User: The target is an RCK N-terminal domain-containing protein from a Bacillota bacterium.

Target sequence: MAIRNKILIIGAGRLGSIIADRASSRGENVIVLDEKDSSFRKLDEAFTGFKVTGDATDITLLKQDCYIDSVEEVVIVTGNDNTNLFLAHLCAIIFKIPKVYVRFDDPDKDILINGVPNVKAVYPSDLSANKFFQIEAEGNK

Starting minibinder: MIKELEEAVKKKDKEALKEKIEEAKKILKDFAEENKDDKRKQKKIAVIKSQLDFLAKNIKKGFDKEEAKEKQKIIEFIIFLMKQ

This is the structural model for those sequences.
Amino acid sequence: MAIRNKILIIGAGRLGSIIADRASSRGENVIVLDEKDSSFRKLDEAFTGFKVTGDATDITLLKQDCYIDSVEEVVIVTGNDNTNLFLAHLCAIIFKIPKVYVRFDDPDKDILINGVPNVKAVYPSDLSANKFFQIEAEGNK
Amino acid sequence: MIKELEEAVKKKDKEALKEKIEEAKKILKDFAEENKDDKRKQKKIAVIKSQLDFLAKNIKKGFDKEEAKEKQKIIEFIIFLMKQ
Repeated sequence: MAIRNKILIIGAGRLGSIIADRASSRGENVIVLDEKDSSFRKLDEAFTGFKVTGDATDITLLKQDCYIDSVEEVVIVTGNDNTNLFLAHLCAIIFKIPKVYVRFDDPDKDILINGVPNVKAVYPSDLSANKFFQIEAEGNK
Repeated sequence: MIKELEEAVKKKDKEALKEKIEEAKKILKDFAEENKDDKRKQKKIAVIKSQLDFLAKNIKKGFDKEEAKEKQKIIEFIIFLMKQ
């Protein structure tokens, strides 16, 4: 029996809660962290992971409550780009997590992660804008 | 007694981190002057400055020895990336 991937999801806003629900439904061992307990209301009733309330920049909380030393994959999707950049560096360089995925609204943040091989960024605003123009072009025909 | 010693160590580690951030800001300022005509480096400098300001602001909340040590390593790595 294979050991399931331990995934830490930092940020339980709309994007983070969707990712947490999907990871849980795939059978991943999920921990979701948000600074507000009320954010977890967005999680599906079928969600089976662990919920941690606290400050993601608190290294003691990451170690003791999120078990970050044993995390294989981290998804960093808070609403603050500077928080996300710090966490990406912390997770990749200090904790040496093999797979670090990070959200940025500002693509200029990419400048400080291109040199970090285990970090990959996602730009939701760019993705959404691309989809809007794709739909617009289809509707004009 | 032991608690008093631990709190004194935390205060010194916090001040050391503040000094490291100020040192990094000075290095960044010098690098910005040396490269004022390089558009790509100016963008990198702006991102680094924003991150250093974030780290300085973050010190004021819940501080411990491990936080200071790890944040200093990240600052050094950021400065290393700047010089590439």

Reply: All structures and outcomes here are computed predictions, with no experimental check.

User: The binder's L55 rests against the target's F86. Does the L55Q mutant still hold onto the target as well as before?

Reply: No, it is predicted to hold on far less well, and no reliable bound arrangement emerges. A polar amide is probably a poor partner for that aromatic ring.

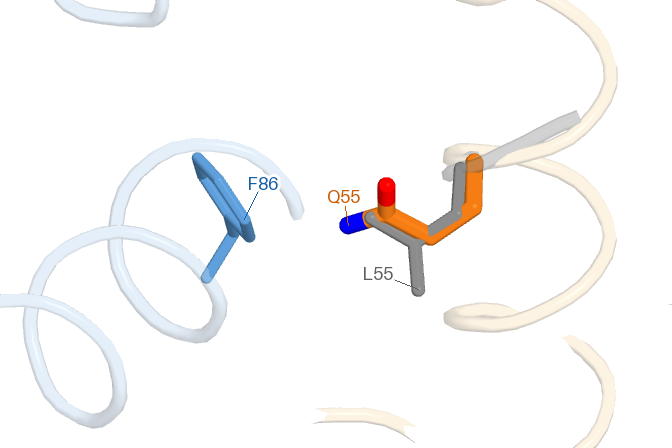
L55Q beside target F86, with the old side chain gray, the new one orange and the target's residues blue. Each close-up shows one of several predicted models, with close polar atoms joined by dashes; the text counts only contacts that most of the models share.

User: Explain what L55I, at that same contact with target F86, does to binding.

Reply: It impairs predicted binding. Isoleucine still touches F86, so hydrophobicity alone seems insufficient; branching nearer the backbone may fit less well.

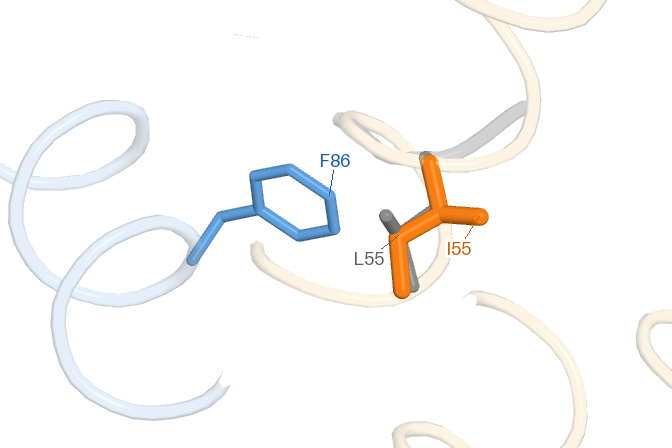
L55I beside target F86.

User: Binder E66 forms a salt bridge with target K63, and E70 lies against target I59 and I94. Does E66V with E70R reduce binding?

Reply: Yes, predicted binding drops sharply, and the mutant cannot be placed with confidence. Removing two acids and adding a positive charge near K63 may be responsible. The starting design remains the current lead.

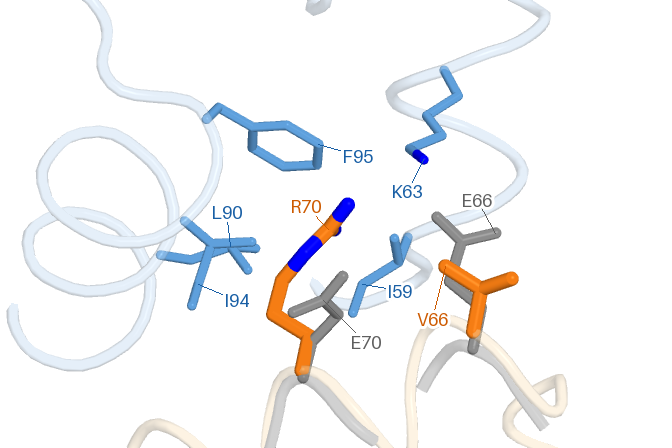
E66V and E70R, overlaid on the earlier pose, with target I59, K63, L90, I94 and F95.

User: Binder V47 touches target D108, K109 and L112, S50 hydrogen-bonds to target N82, and F77 meets target I93 and V116. Does a mutant with V47L, S50E and F77Y hold on as well?

Reply: Yes, and even better in the prediction, so it becomes the current lead. L47 additionally reaches target I111, E50 keeps the hydrogen bond and adds a salt bridge to target K109, and Y77 picks up target H89. Fuller packing and charge pairing may both help, but no single change can be credited.

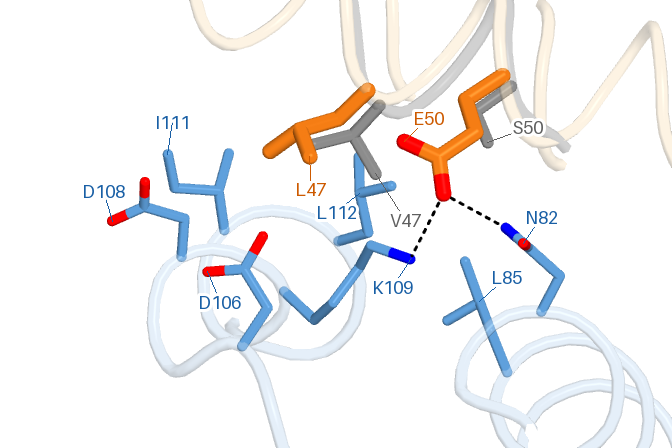
V47L and S50E with target N82, L85, D106, D108, K109, I111 and L112.

User: Binder F54 sits on target N82, T83 and F86. What does F54L do to binding?

Reply: It severely impairs modelled binding, leaving no dependable pose. Leucine probably cannot cover the surface that the flat ring does.

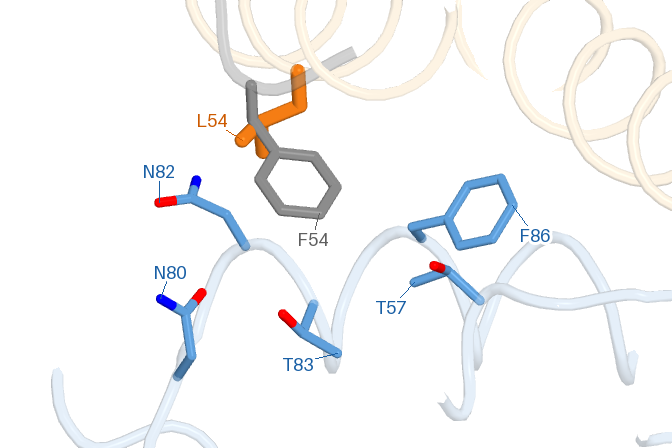
F54L, overlaid on the earlier pose, with target T57, N80, N82, T83 and F86.

User: Binder I74 nestles among target F86, H89, L90 and I94. Does I74P reduce binding?

Reply: Yes, it is predicted to. P74 makes no lasting contact, and the binder shifts, bringing its F63 and Y77 onto target F86. Proline likely both removes packing and distorts the third helix, since it cannot donate a backbone hydrogen bond.

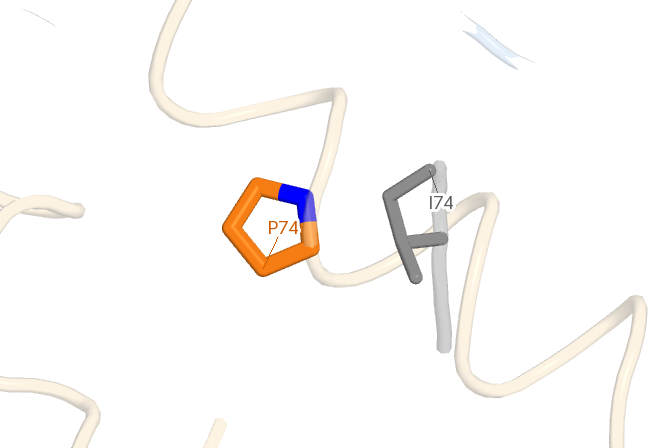
I74P, with the previous binder overlaid on the new pose.

User: Binder E50 engages target N82 and K109, L55 touches target F86, and K73 touches target I94. With E50D, L55K and K73Y, does the binder hold on as well?

Reply: No, its computed hold is much weaker, with no trustworthy pose. Given the earlier losses at position 55, a charge beside F86 is a plausible cause, though the other changes may contribute.

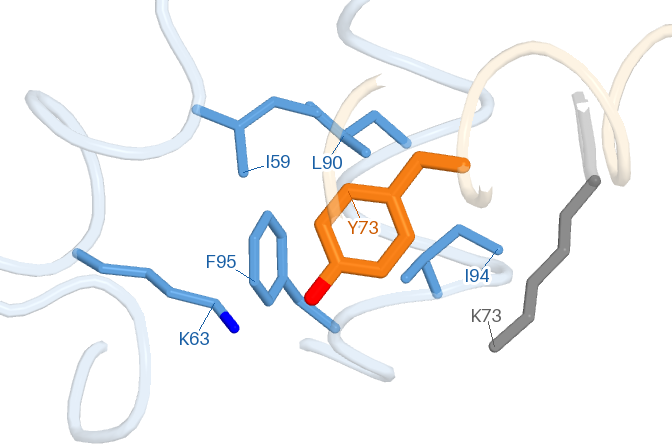
K73Y, overlaid on the earlier pose, with target I59, K63, L90, I94 and F95.

User: Explain the effect of F54M, which replaces the ring lying on target N82, T83 and F86.

Reply: It greatly impairs predicted binding, and no convincing complex forms. Methionine and leucine are both hydrophobic and both fail, suggesting that the ring's size and shape matter.

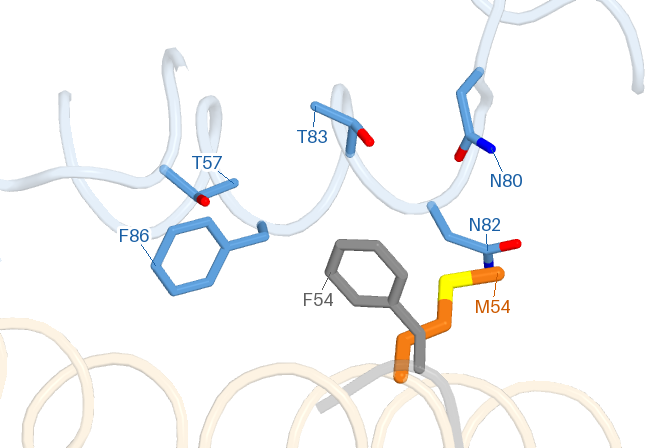
F54M, overlaid on the earlier pose, with target T57, N80, N82, T83 and F86.

User: Binder E67 touches target I59 and hydrogen-bonds to its backbone, close to the like-charged target D58. Does E67D reduce binding?

Reply: No, it increases predicted binding and joins the current lead. D67 keeps those contacts and also bonds to the backbone of target T60, while binder L81 leaves target L112. The shorter acid seems better placed to accept backbone hydrogen bonds, despite D58 remaining close.

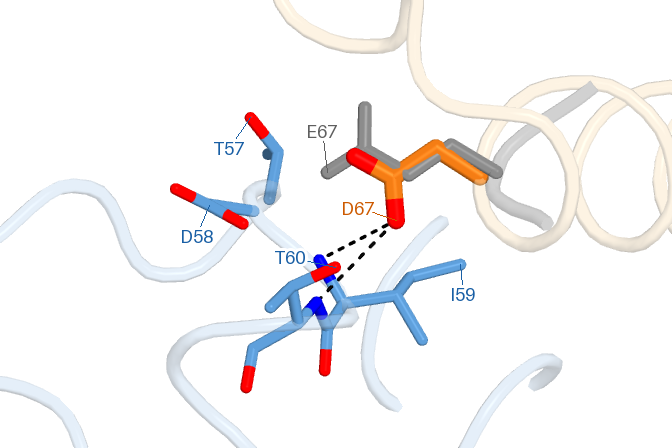
E67D with target T57, D58, I59 and T60.

User: Binder N58 now has no stable contact, while D64, in a loop, hydrogen-bonds to target T60 near target D58. Does the N58V and D64K mutant hold on as well?

Reply: Yes, it is expected to hold on better, and both changes carry forward. V58 meets target T57, K64 forms a salt bridge with target D58, and binder E70 gains one with target K63. Turning repulsion into attraction probably helps, though the valine may share the credit.

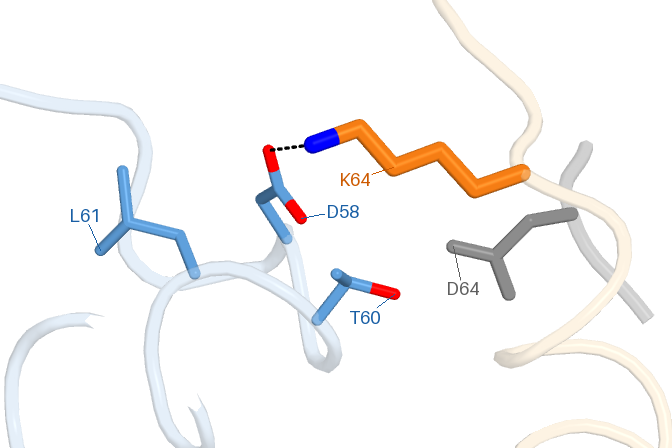
D64K with target D58, T60 and L61.

User: Binder E50 engages target N82 and K109, E66 grazes target T60, and E70 contacts target I59, K63, L90 and I94. What do E50D, E66K and E70D do together?

Reply: They strongly impair computed binding. D50 keeps only its bond to N82, D70 touches only I59, and binder D67 loses its backbone bonds to the target. The shorter acids apparently cannot reach the two target lysines; the part played by E66K is unclear.

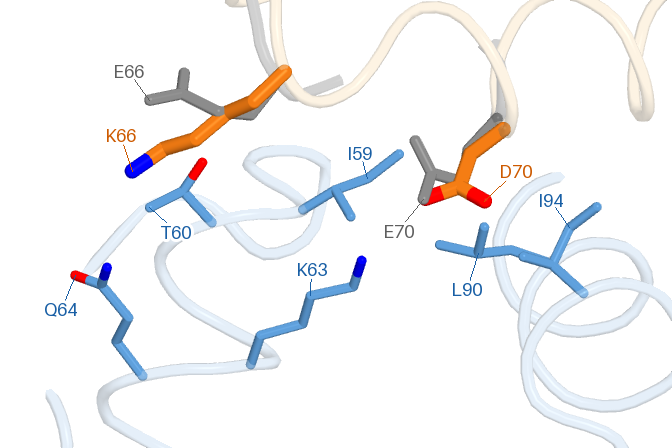
E66K and E70D with target I59, T60, K63, Q64, L90 and I94.

User: Binder E66 only brushes target T60. Does E66Q reduce binding?

Reply: Yes, by a large margin in the prediction. The binder moves, Q66 skims target T57 through T60, and binder K64 loses its salt bridge to target D58. The old residue's slight contact does not explain so large an effect.

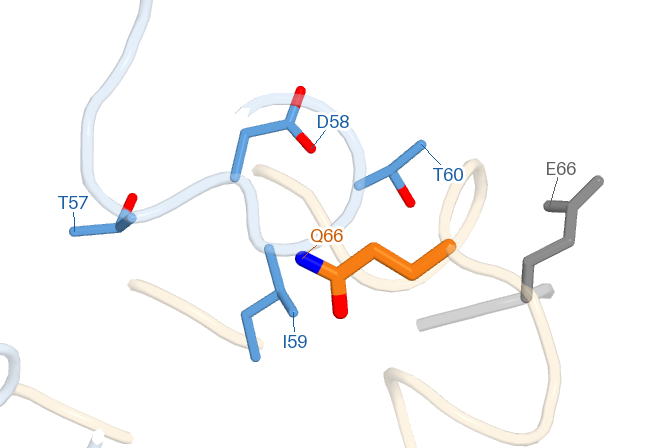
E66Q with target T57, D58, I59 and T60, the previous binder overlaid on the new pose.

User: Suppose that same E66Q comes with K64Q, replacing the lysine paired with target D58. Does this mutant hold on as well as the current lead?

Reply: No, it is modelled to hold on less well. Both glutamines make only glancing contact around target T60. The missing salt bridge may contribute, but E66Q alone also does harm.

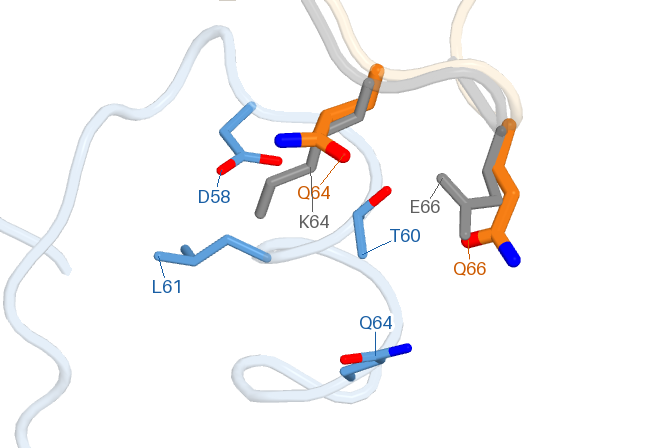
K64Q and E66Q with target D58, T60, L61 and Q64.

User: Binder K71 leans on target I59. Explain what K71Y does.

Reply: It enhances predicted binding, giving a new current lead. Y71 keeps I59, reaches target F86 and hydrogen-bonds to the backbone of target T57. Tyrosine likely suits this spot because its ring extends the hydrophobic packing while its hydroxyl can find a polar partner.

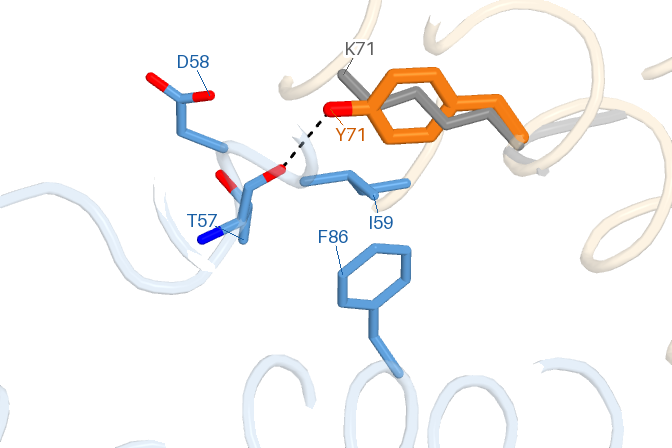
K71Y with target T57, D58, I59 and F86.

User: Binder R40 has no persistent contact, and I74 sits among target F86, H89, L90 and I94. Does R40Y with I74L reduce binding?

Reply: No, predicted binding holds about level, and neither change is kept. Y40 reaches target I111, and L74 retains all four neighbours. Binder D67 gains a salt bridge to target K63 as binder K64 loses its own, so gains and losses may cancel.

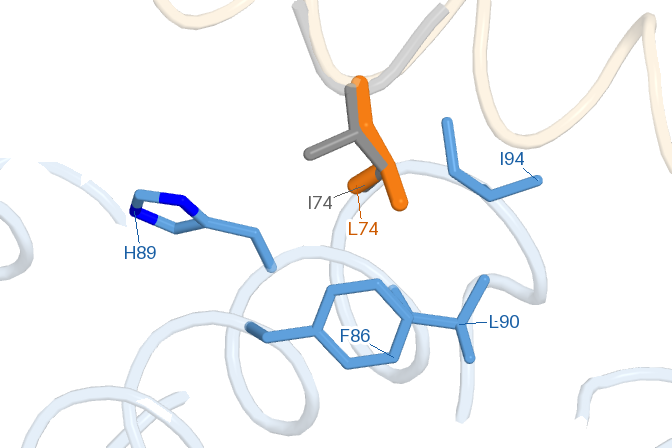
I74L with target F86, H89, L90 and I94.

User: Binder I45 makes no regular contact with the target. Does the I45V mutant hold on as well?

Reply: Yes, about as well by prediction, probably because V45 also stays off the target. The current lead keeps isoleucine.

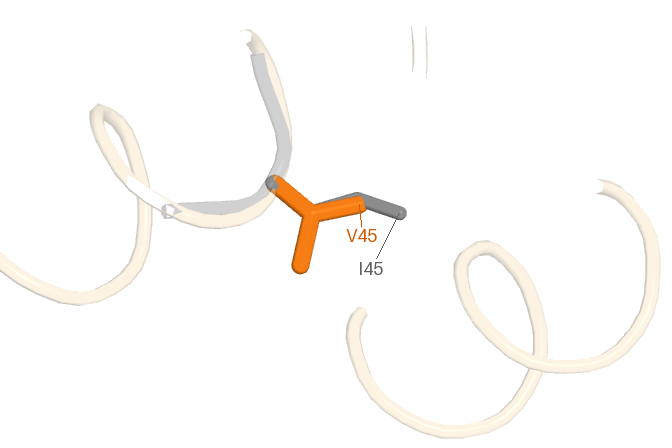
I45V on the binder.

User: Binder E66 still just grazes target T60. What does E66Q do now that Y71 is present?

Reply: It leaves computed binding essentially unchanged and is not adopted. Q66 hydrogen-bonds to T60, and binder L81 regains target L112. The same change is very costly without Y71, so the tyrosine may steady the pose.

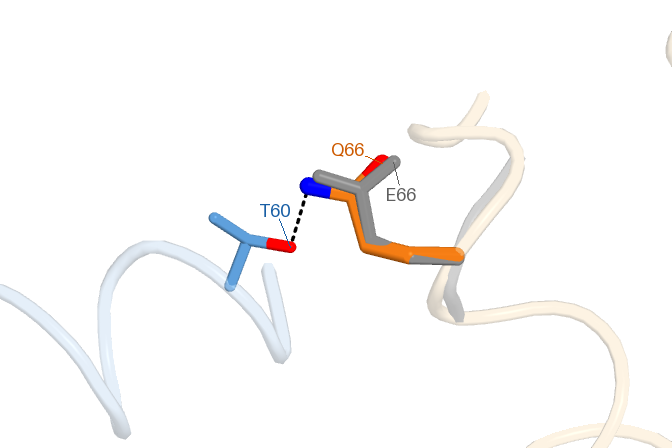
E66Q beside target T60.

User: Does I74L alone, against target F86, H89, L90 and I94, reduce binding?

Reply: No, modelled binding holds, and the current lead stays. Leucine touches the same four residues, and the trade of salt bridges from binder K64 to D67 recurs. This patch seems to accept either aliphatic shape.

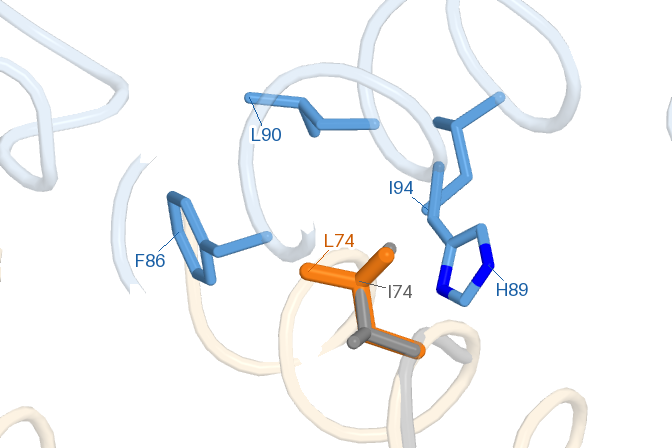
I74L among target F86, H89, L90 and I94.

User: Binder Q51 bonds to the backbone of target N82 and touches target L85, while Y71 engages target T57, I59 and F86. Does the Q51G and Y71S mutant hold on as well?

Reply: No, its predicted hold is far weaker. G51 scarcely reaches F86, S71 has no steady partner, and the binder shifts, losing packing on target D108 and I111. Two anchors are probably lost at once, and glycine may also loosen the helix.

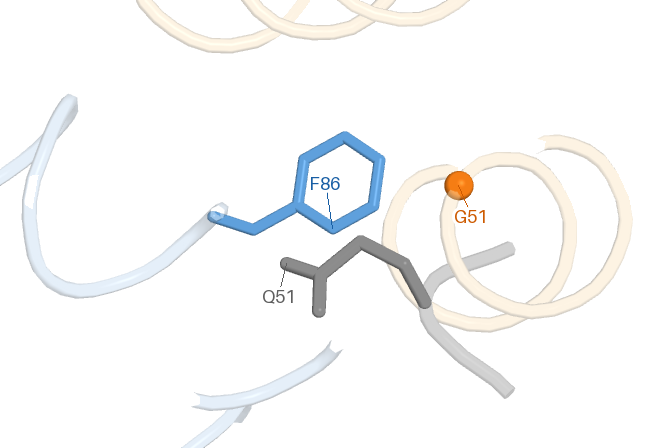
Q51G near target F86, with the previous binder overlaid on the new pose.

User: Which design is best overall?

Reply: The one carrying V47L, S50E, N58V, D64K, E67D, K71Y and F77Y. It is predicted to bind far better than the start, with a confidently modelled interface.

Its sequence: MIKELEEAVKKKDKEALKEKIEEAKKILKDFAEENKDDKRKQKKIALIKEQLDFLAKVIKKGFKKEDAKEYQKIIEYIIFLMKQ

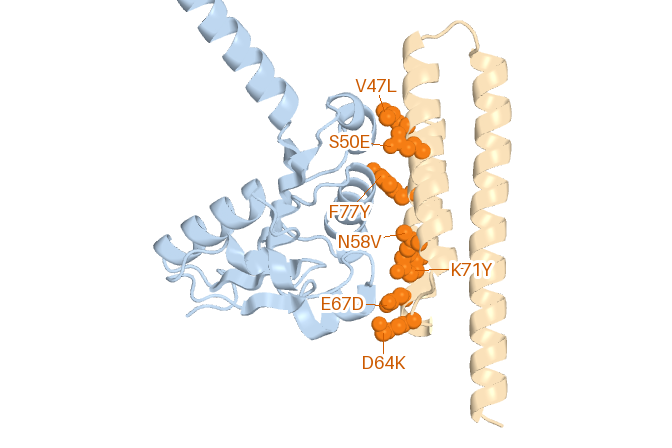
The final complex, with the target pale blue, the binder pale orange and side chains that differ from the start as orange spheres.

User: What does this target want from a binder?

Reply: The predictions favor a hydrophobic core around target F86, supplied by the binder's second and third helices: phenylalanine at 54, leucine at 55, tyrosine at 71, and isoleucine or leucine at 74. Binder Q51 adds a backbone bond to target N82, while binder L47, V58 and Y77 extend the packing, though these four are only changed in combination with others.

Around that core, they favor complementary polar groups of suitable length: glutamates at binder 50 and 70 for target K109 and K63, lysine at 64 for target D58, and the shorter aspartate at 67 for the backbone of target I59 and T60. Of these, only the benefit of D67 is isolated.

They disfavor replacing the ring at 54 with leucine or methionine, polar residues or isoleucine at 55, and proline at 74, as well as combinations that shorten the acids at 50 and 70 or strip the side chains at 51 and 71. Position 66 is safest as glutamate, since tolerance of glutamine there depends on the rest of the interface.